# Fitting an antibody Fv to a Brevundimonas ArsR family regulator

This site sets two chemical tasks side by side: covering a partly greasy helical face, and pairing with strands and loops rich in charges and backbone hydrogen-bonding groups. The target is a DNA-binding ArsR family transcriptional regulator from Brevundimonas. All structures and binding effects here are computed, and none is measured.

Target: MDMAVVMMGFSALSTLSRVEILRLLAKEAPPEGMKSGDIAKKLGVAQNTLSTQLMMLSHARLVQYQRDGRSILYRVDQENLQALSDFLLKECGGEATSKPTRKAA

Starting Fv: VH: DVQLVESGGGLVQPGGSLRLSCTVSGITVSSNSFTWVRQAPGKGLEYIGYISKKGKTDYADSVKGRFTISKDTSKNTVYLQMNSLRAEDTAVYYCARPEGNLFGLALWGQGTLVTVSS VL: DIQMTQSPSTLSASVGDRVTITCQSSQNDDGDNHVSWYQQKPGKAPKLLIYWAKFLESGVPSRFSGSGSGTEFTLTISSLQPDDFATYYCAGEYEDSPLTFGQGTKLEIK

In silico complex, binder last:
């Protein structure tokens, strides 16, 4: 995973409002995603404020959109989110275990 | 690398039919969306239609009912079936798609020319 | 459906000039105004320059920039290079409307 992509992802996650958008999408969005207007209603935020946050999340590859007919639907980018999580745990979390110690019975 | 290659263009009479192909490499058509855009000689770009990852389609009003977009996963190809062709359908036809999770059509084929003339 | 009105239709400029191309949308719903900009040279497919009104596509020179919100969007080239003489299109992708292109701006050498 490219370091620039990693840094963008973590930077985007450092803001409460963007984390709240991701949590909403993860818990309440249908598999095809959720419209920005519906996201704004659920979170109680102004549409232009939400649009800015969605833009930042999309640029950081934490949210993706798809067009479904004439609808634009947003959902969590599960693949990239998983990759970012894996990077953090494997590259920054160290080794999971050391050599196991055996006790004779 | 992802590549889109259009084919199937040619000369056809008004009222005729033609099927264009967009052969895709580097990604699977079953997991991705694709857009058709055309450009009449000396004119601007015109949206034609779209097919989603799950196969849902949308069409511009100018072609709705005459054009159909479909996928063939075994040949990794997107098709544009054009029926009841008119002179105003004369254009270069492009297939295109977004890259990753971003807006905008980042990837385009080279285009294929369709000429509708008697 | 949304309309994207691009101006000017033709623009003549010299190498080194700063140029600005404007695109106006027929709707302002304060939502996600997904505007992109494309460059096209004769006989070639369009090339994406700018997405979401202001982000540069990978590999696009930094002399290109996009701005705008609401109904008015601009593409700026800060110092024209010979490779920049081409036709430019804006496009909008709005809720309940199809992807819609502007009419194009032909940028010609003076």
């Amino acid at each position: 995973m490219d370091m620039a992509v990693v840094m963008m992802g973590f930077s985007a996650l450092s803001t409460l409002s963007r984390v709240e958008i991701l949590r909403l999408l993860a818990k309440e969005a249908p598999p095809e995603g959720m419209k920005s207007g519906d996201i704004a209603k659920k979170l109680g935020v102004a549409q232009n404020t939400l649009s800015t946050q969605l833009m930042m999340l999309s640029h950081a590859r934490l949210v993706q959109y798809q067009r479904d007919g004439r609808s634009i639907l947003y959902r969590v980018d599960q693949e990239n989110l998983q990759a970012l999580s894996d990077f953090l745990l494997k590259e920054c979390g160290g080794e999971a275990t050391s050599k196991p110690t055996r006790k004779a019975a | 690398d992802v590549q889109l290659v259009e084919s199937g263009g040619g000369l056809v009479q008004p009222g005729g039919s033609l099927r264009l192909s967009c052969t895709v490499s580097g990604i699977t058509v079953s997991s991705n969306s694709f857009t058709w855009v055309r450009q009449a000689p000396g004119k601007g770009l015109e949206y034609i239609g779209y097919i989603s990852k799950k196969g849902k389609t949308d069409y511009a009003d100018s072609v709705k009912g005459r054009f159909t977009i479909s996928k063939d996963t075994s040949k990794n190809t997107v098709y544009l079936q054009m029926n009841s062709l008119r002179a105003e359908d004369t254009a270069v036809y492009y297939c295109a798609r977004p890259e990753g999770n971003l807006f905008g059509l980042a990837l385009w084929g080279q285009g294929t020319l369709v000429t509708v003339s008697s | 459906d949304i309309q994207m009105t691009q101006s000017p239709s033709t623009l003549s400029a010299s190498v080194g000039d700063r140029v600005t191309i404007t695109c106006q949308s027929s709707q302002n719903d304060d939502g996600d105004n997904h505007v992109s900009w494309y460059q096209q040279k004769p006989g070639k497919a369009p090339k994406l320059l700018i997405y979401w009104a202001k982000f540069l596509e990978s590999g696009v020179p930094s002399r290109f920039s996009g701005s705008g919100s609401g109904t008015e969007f601009t593409l700026t080239i800060s110092s024209l290079q010979p490779d920049d003489f081409a036709t430019y299109y804006c496009a909008g992708e709005y809720e309940d409307s199809p992807l819609t292109f502007g009419q194009g701006t032909k940028l010609e050498i003076k």

Numbering runs sequentially along each chain rather than by an antibody scheme. Binder residues are marked heavy or light; all others belong to the target. The parent is the best design so far.

## Heavy F103Y and light D30L

What follows from adding a hydroxyl in CDR-H3 and removing a charge in CDR-L1?

Prediction: The pair is deleterious, leaving no reliable pose. In the parent, heavy F103 packs against Y65 and I72, while light D30 grazes polar Q47, N48 and S51. Either new side chain may mismatch its surroundings.

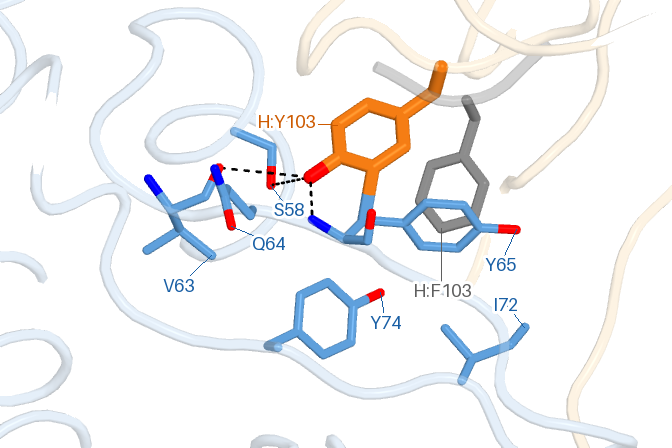
Heavy F103Y near target Y65 and I72, with the old side chain gray, the new one orange and target residues blue. The close-ups each come from a single predicted structure, whose polar contacts are dashed; the discussion ignores those that don't recur across predictions.

## Heavy N101H and light N33Y

How do rings fare in place of asparagines in CDR-H3 and CDR-L1?

Prediction: Computed affinity increases, and this variant becomes the parent. Heavy H101 trades contacts with Q64 and D77 for packing on R61. Light Y33 brushes S51, and the heavy L102 backbone gains a hydrogen bond to Y65. The rings may fill the interface better.

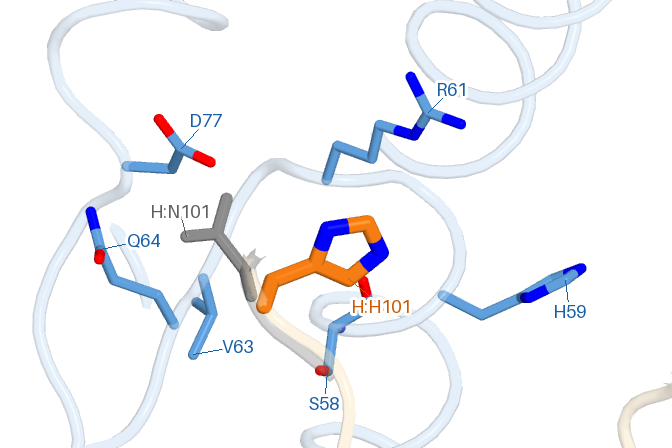
Heavy N101H near target R61, Q64 and D77.

## Heavy S52N and light Y94F

What if CDR-H2 gains an amide and CDR-L3 loses a hydroxyl?

Prediction: The edits are jointly beneficial and are carried forward. Heavy S52 only skims R67, whereas the longer heavy N52 packs on Q66 and hydrogen-bonds to the R67 backbone, a bond heavy Y50 gives up. Light F94 bonds to R67 through its own backbone.

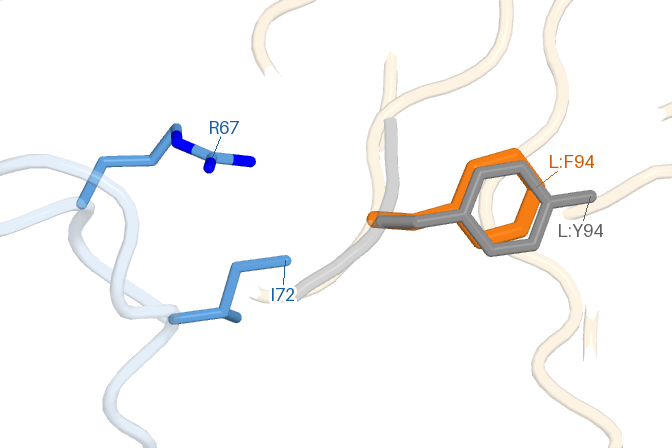
Light Y94F beside target R67 and I72.

## Heavy N52S and heavy H101N

What happens when both heavy positions revert?

Prediction: Modelled affinity decreases, so the parent stays. Heavy S52 loses the Q66 packing and R67 backbone bond. Heavy N101 leaves R61 and bonds to D77 and the V63 backbone. These alternative bonds seem not to compensate, suggesting that at least one of the earlier heavy edits matters.

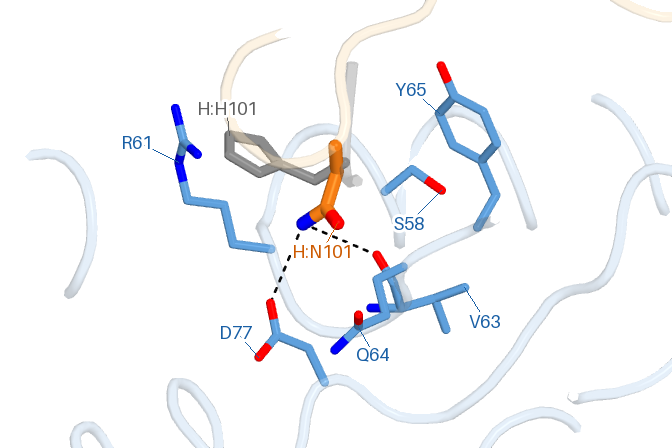
Heavy H101N near target R61, V63 and D77.

## Light E57Q and light F94Y

What comes of neutralizing a CDR-L2 acid and restoring the CDR-L3 hydroxyl?

Prediction: This combination is deleterious and is dropped. Light position 57 has no lasting target contact either way. Light Y94 loses the backbone bond to R67, so the hydroxyl may shift the loop, though the charge change could also contribute.

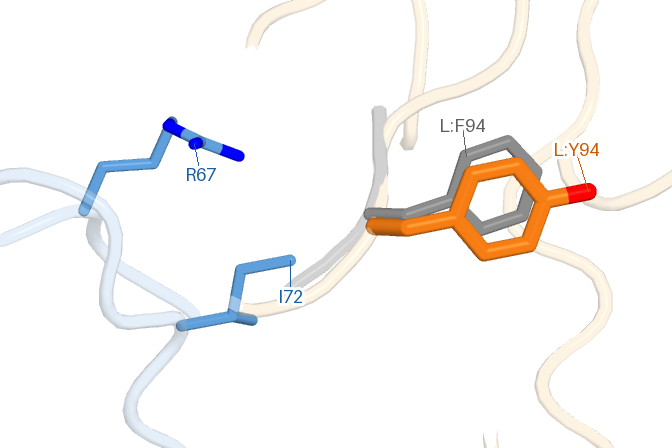
Light F94Y beside target R67 and I72.

## Heavy D58P and light E95L

How does the Fv respond when acids in CDR-H2 and CDR-L3 turn nonpolar?

Prediction: Expected affinity decreases sharply, and no dependable pose emerges. The parent's heavy D58 forms a salt bridge with R70, while light E95 pairs with K35 and bonds to the I72 backbone. Neither replacement can do that, and proline may also distort the binder's backbone.

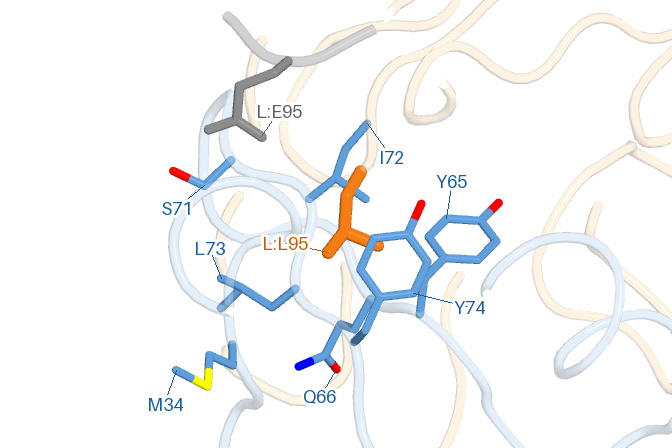
Light E95L, laid onto the parent's pose, near target S71 and I72.

## Heavy K53F and heavy Y59L

What do two hydrophobic replacements in CDR-H2 do?

Prediction: They are deleterious together. Heavy F53 removes a like charge near R75 and packs on Q66, but gives up a hydrogen bond to Q64. Heavy L59 loses its backbone bond to R70. The salt bridges to R70 from heavy D58 and to K35 from light E95 also vanish, plausibly outweighing any relief of repulsion.

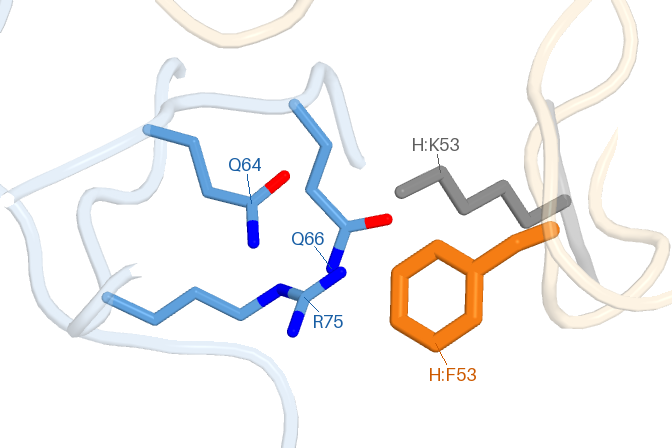
Heavy K53F near target Q64, Q66 and R75.

## Heavy Y50R and light Y51N

What if polar side chains replace a CDR-H2 tyrosine and a framework tyrosine?

Prediction: The effect is strongly deleterious, with the pose left uncertain. In the parent, heavy Y50 lies against R67 and bonds to the G69 backbone, and light Y51 bonds to H59. Arginine probably repels R67, and asparagine may be too short to reach H59.

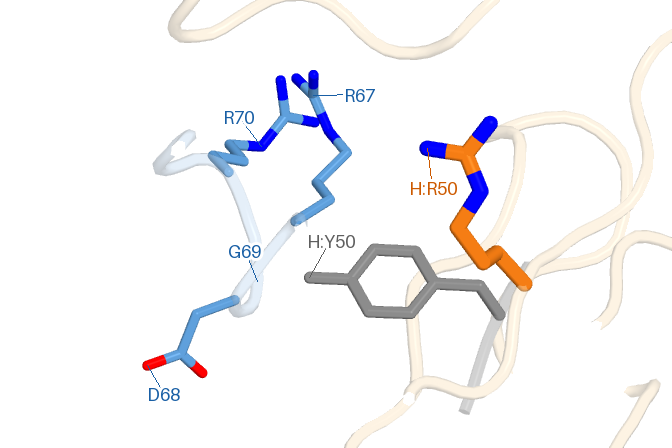
Heavy Y50R near target R67, G69 and R70.

## Heavy F103V and light F55L

How do smaller aliphatic groups compare with phenylalanines in CDR-H3 and CDR-L2?

Prediction: Computed affinity decreases steeply. Heavy V103 keeps Y65 but no longer reaches I72 or Y74. Light L55 still meets M55 and H59, although light Y33 loses the M55 packing it has in the parent. Reduced hydrophobic coverage is a likely cause.

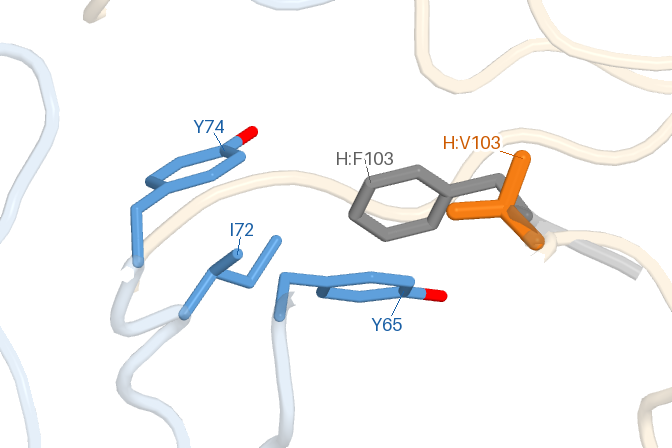
Heavy F103V near target Y65, I72 and Y74.

## Light G31I and light F55L

What if the same CDR-L2 leucine accompanies a branched residue in CDR-L1?

Prediction: This pairing is deleterious. Light I31 adds packing on S36 and Q47 and a backbone bond to S51, but light D32 loses its S51 bond. With light L55 present, light Y33 again leaves M55. The milder decline than in the previous variant hints that heavy F103 matters, without isolating it.

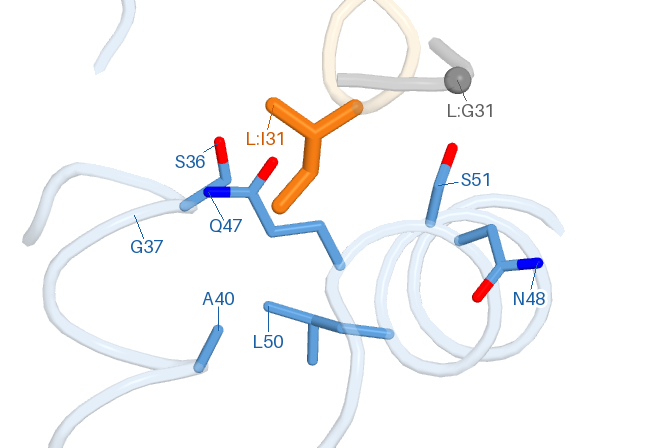
Light G31I near target S36, Q47 and S51.

## Heavy Y50W and heavy L102F

What do bulkier side chains in CDR-H2 and CDR-H3 bring?

Prediction: Modelled affinity decreases. Heavy W50 still packs on R67 but, lacking the hydroxyl, drops the G69 backbone bond. Light F94 also loses its R67 bond. Heavy F102 merely keeps the backbone bond to Y65, so its bulk brings no evident return.

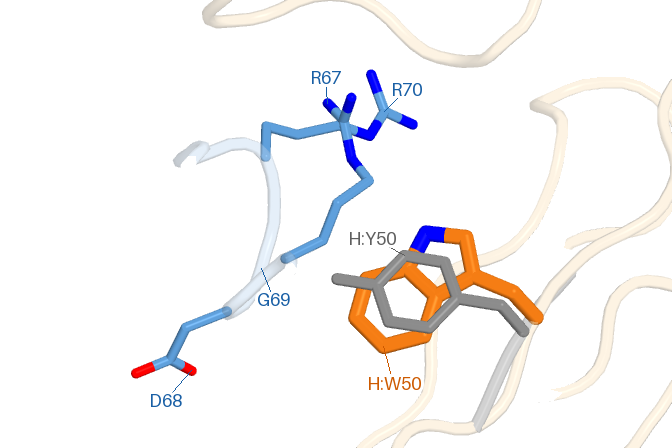
Heavy Y50W near target R67 and G69.

## Heavy K56M and light F55N

What follows when CDR-H2 loses a charge and CDR-L2 swaps a ring for an amide?

Prediction: The variant is strongly deleterious. Heavy M56 cannot keep lysine's salt bridge with D68. Light N55 scarcely reaches M55 and H59, and light Y33 also leaves M55. Weakening both the charged loop contact and the helix packing probably explains the large decline.

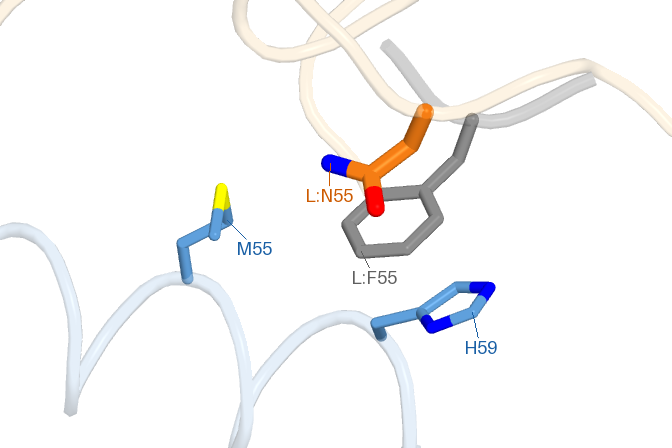
Light F55N beside target M55 and H59.

## Heavy A106D and light E93D

How do aspartates fare in CDR-H3 and CDR-L3?

Prediction: The pair is beneficial and yields a new parent. The shorter light D93 keeps the R67 salt bridge but loses a Y65 hydrogen bond. Heavy position 106 makes no persistent target contact before or after. Elsewhere, heavy H101 gains contacts with S58 and Q64, while light W52 loses L54 and Y74. These mixed changes do not clearly explain the gain.

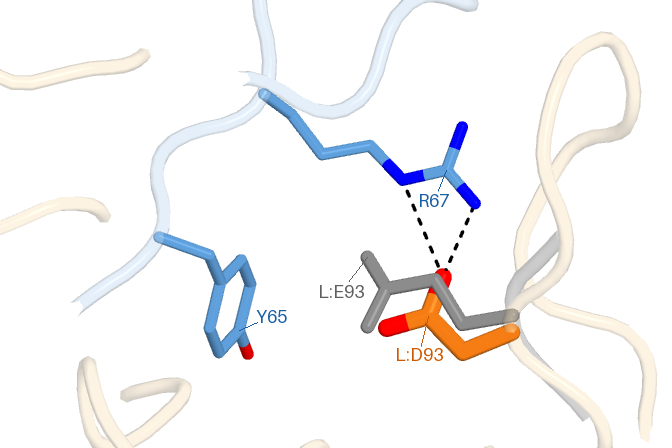
Light E93D beside target Y65 and R67.

## Heavy K53L and heavy K54V

What happens when adjacent CDR-H2 lysines become aliphatic?

Prediction: Expected affinity decreases. Heavy L53 keeps the Q66 packing without a like charge near R75, and heavy V54 loses a glancing contact with E32. Heavy N52 leaves Q66 and heavy D58 loses its R70 salt bridge, suggesting that the edits unsettle the loop.

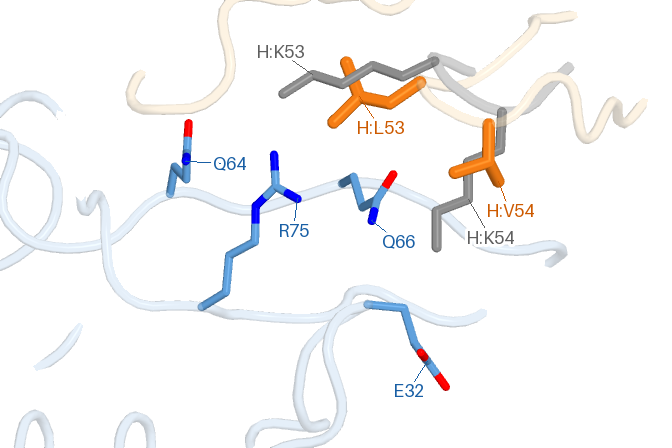
Heavy K53L/K54V near target E32, Q66 and R75.

## Heavy E99D and light E95D

What does shortening acids in CDR-H3 and CDR-L3 do?

Prediction: The change is about neutral, so the parent is retained. Heavy D99 exchanges a backbone bond to Y65 for a salt bridge with R61. Light D95 preserves the K35 salt bridge and I72 backbone bond, suggesting that charge matters more than length there.

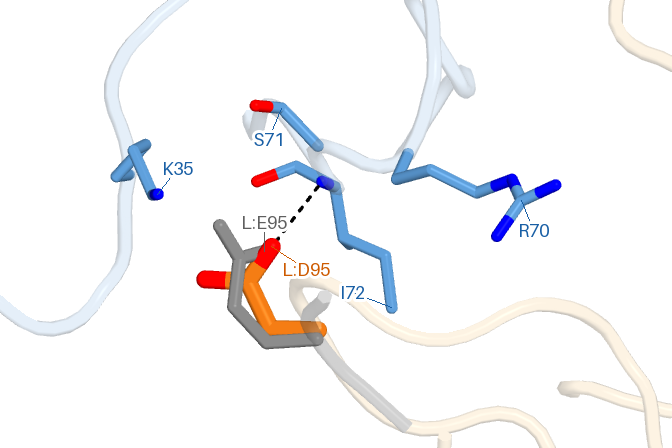
Light E95D near target K35, S71 and I72.

## Heavy K54R and heavy P98F

What comes of a larger base in CDR-H2 and a phenylalanine in CDR-H3?

Prediction: Together they are deleterious. Heavy R54 only brushes E32 and Q66. Heavy F98 packs on Y65, which proline just grazes, but heavy N52 loses Q66 and heavy D58 loses R70. Removing proline may also loosen CDR-H3.

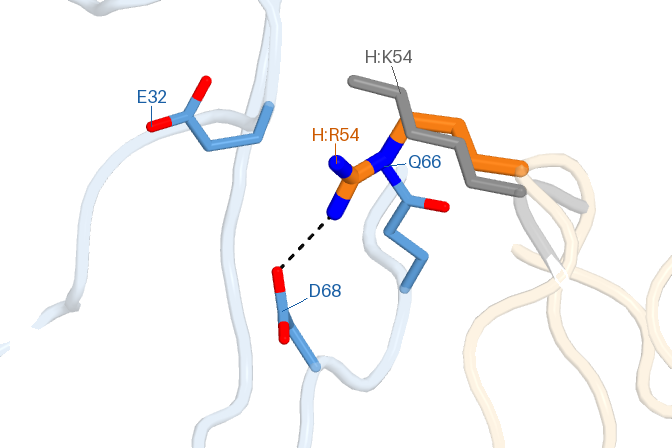
Heavy K54R near target E32, Q66 and D68.

## What the predictions favor

The best design carries heavy S52N/N101H/A106D and light N33Y/E93D/Y94F. It is predicted to bind far better than the start, with a confidently modelled interface.

Final Fv: VH: DVQLVESGGGLVQPGGSLRLSCTVSGITVSSNSFTWVRQAPGKGLEYIGYINKKGKTDYADSVKGRFTISKDTSKNTVYLQMNSLRAEDTAVYYCARPEGHLFGLDLWGQGTLVTVSS VL: DIQMTQSPSTLSASVGDRVTITCQSSQNDDGDYHVSWYQQKPGKAPKLLIYWAKFLESGVPSRFSGSGSGTEFTLTISSLQPDDFATYYCAGDFEDSPLTFGQGTKLEIK

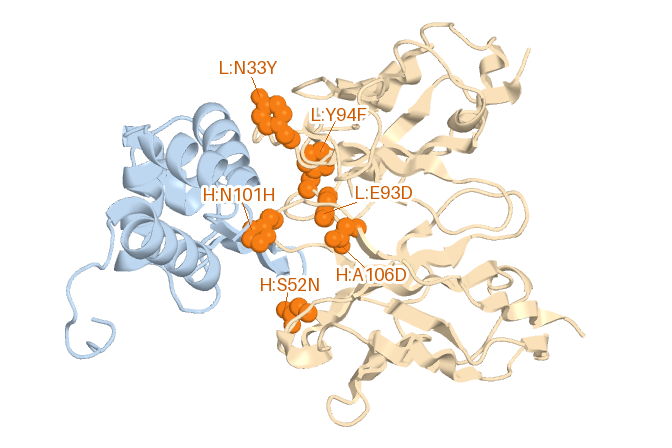
The final complex, with the target pale blue, the binder pale orange and side chains that differ from the start as orange spheres.

Because the edits come in pairs, individual preferences are inferences. The predictions favor complementary charges along the target's strands and loops: acids at heavy 58 for R70, light 93 for R67 and light 95 for K35, and lysine at heavy 56 for D68. Heavy Y50 and heavy N52 supply hydrogen bonds to the target's backbone.

Rings are favored over the remaining surface: heavy F103 on Y65, I72 and Y74, heavy H101 near R61, and light Y33, light Y51, light W52 and light F55 around M55 and H59. Phenylalanine appears preferable to tyrosine at light 94.

The predictions argue against shrinking the aromatics, removing paired charges, placing arginine against R67, or making the CDR-H2 lysines hydrophobic. New packing is a poor trade when it costs the salt bridge between heavy D58 and R70.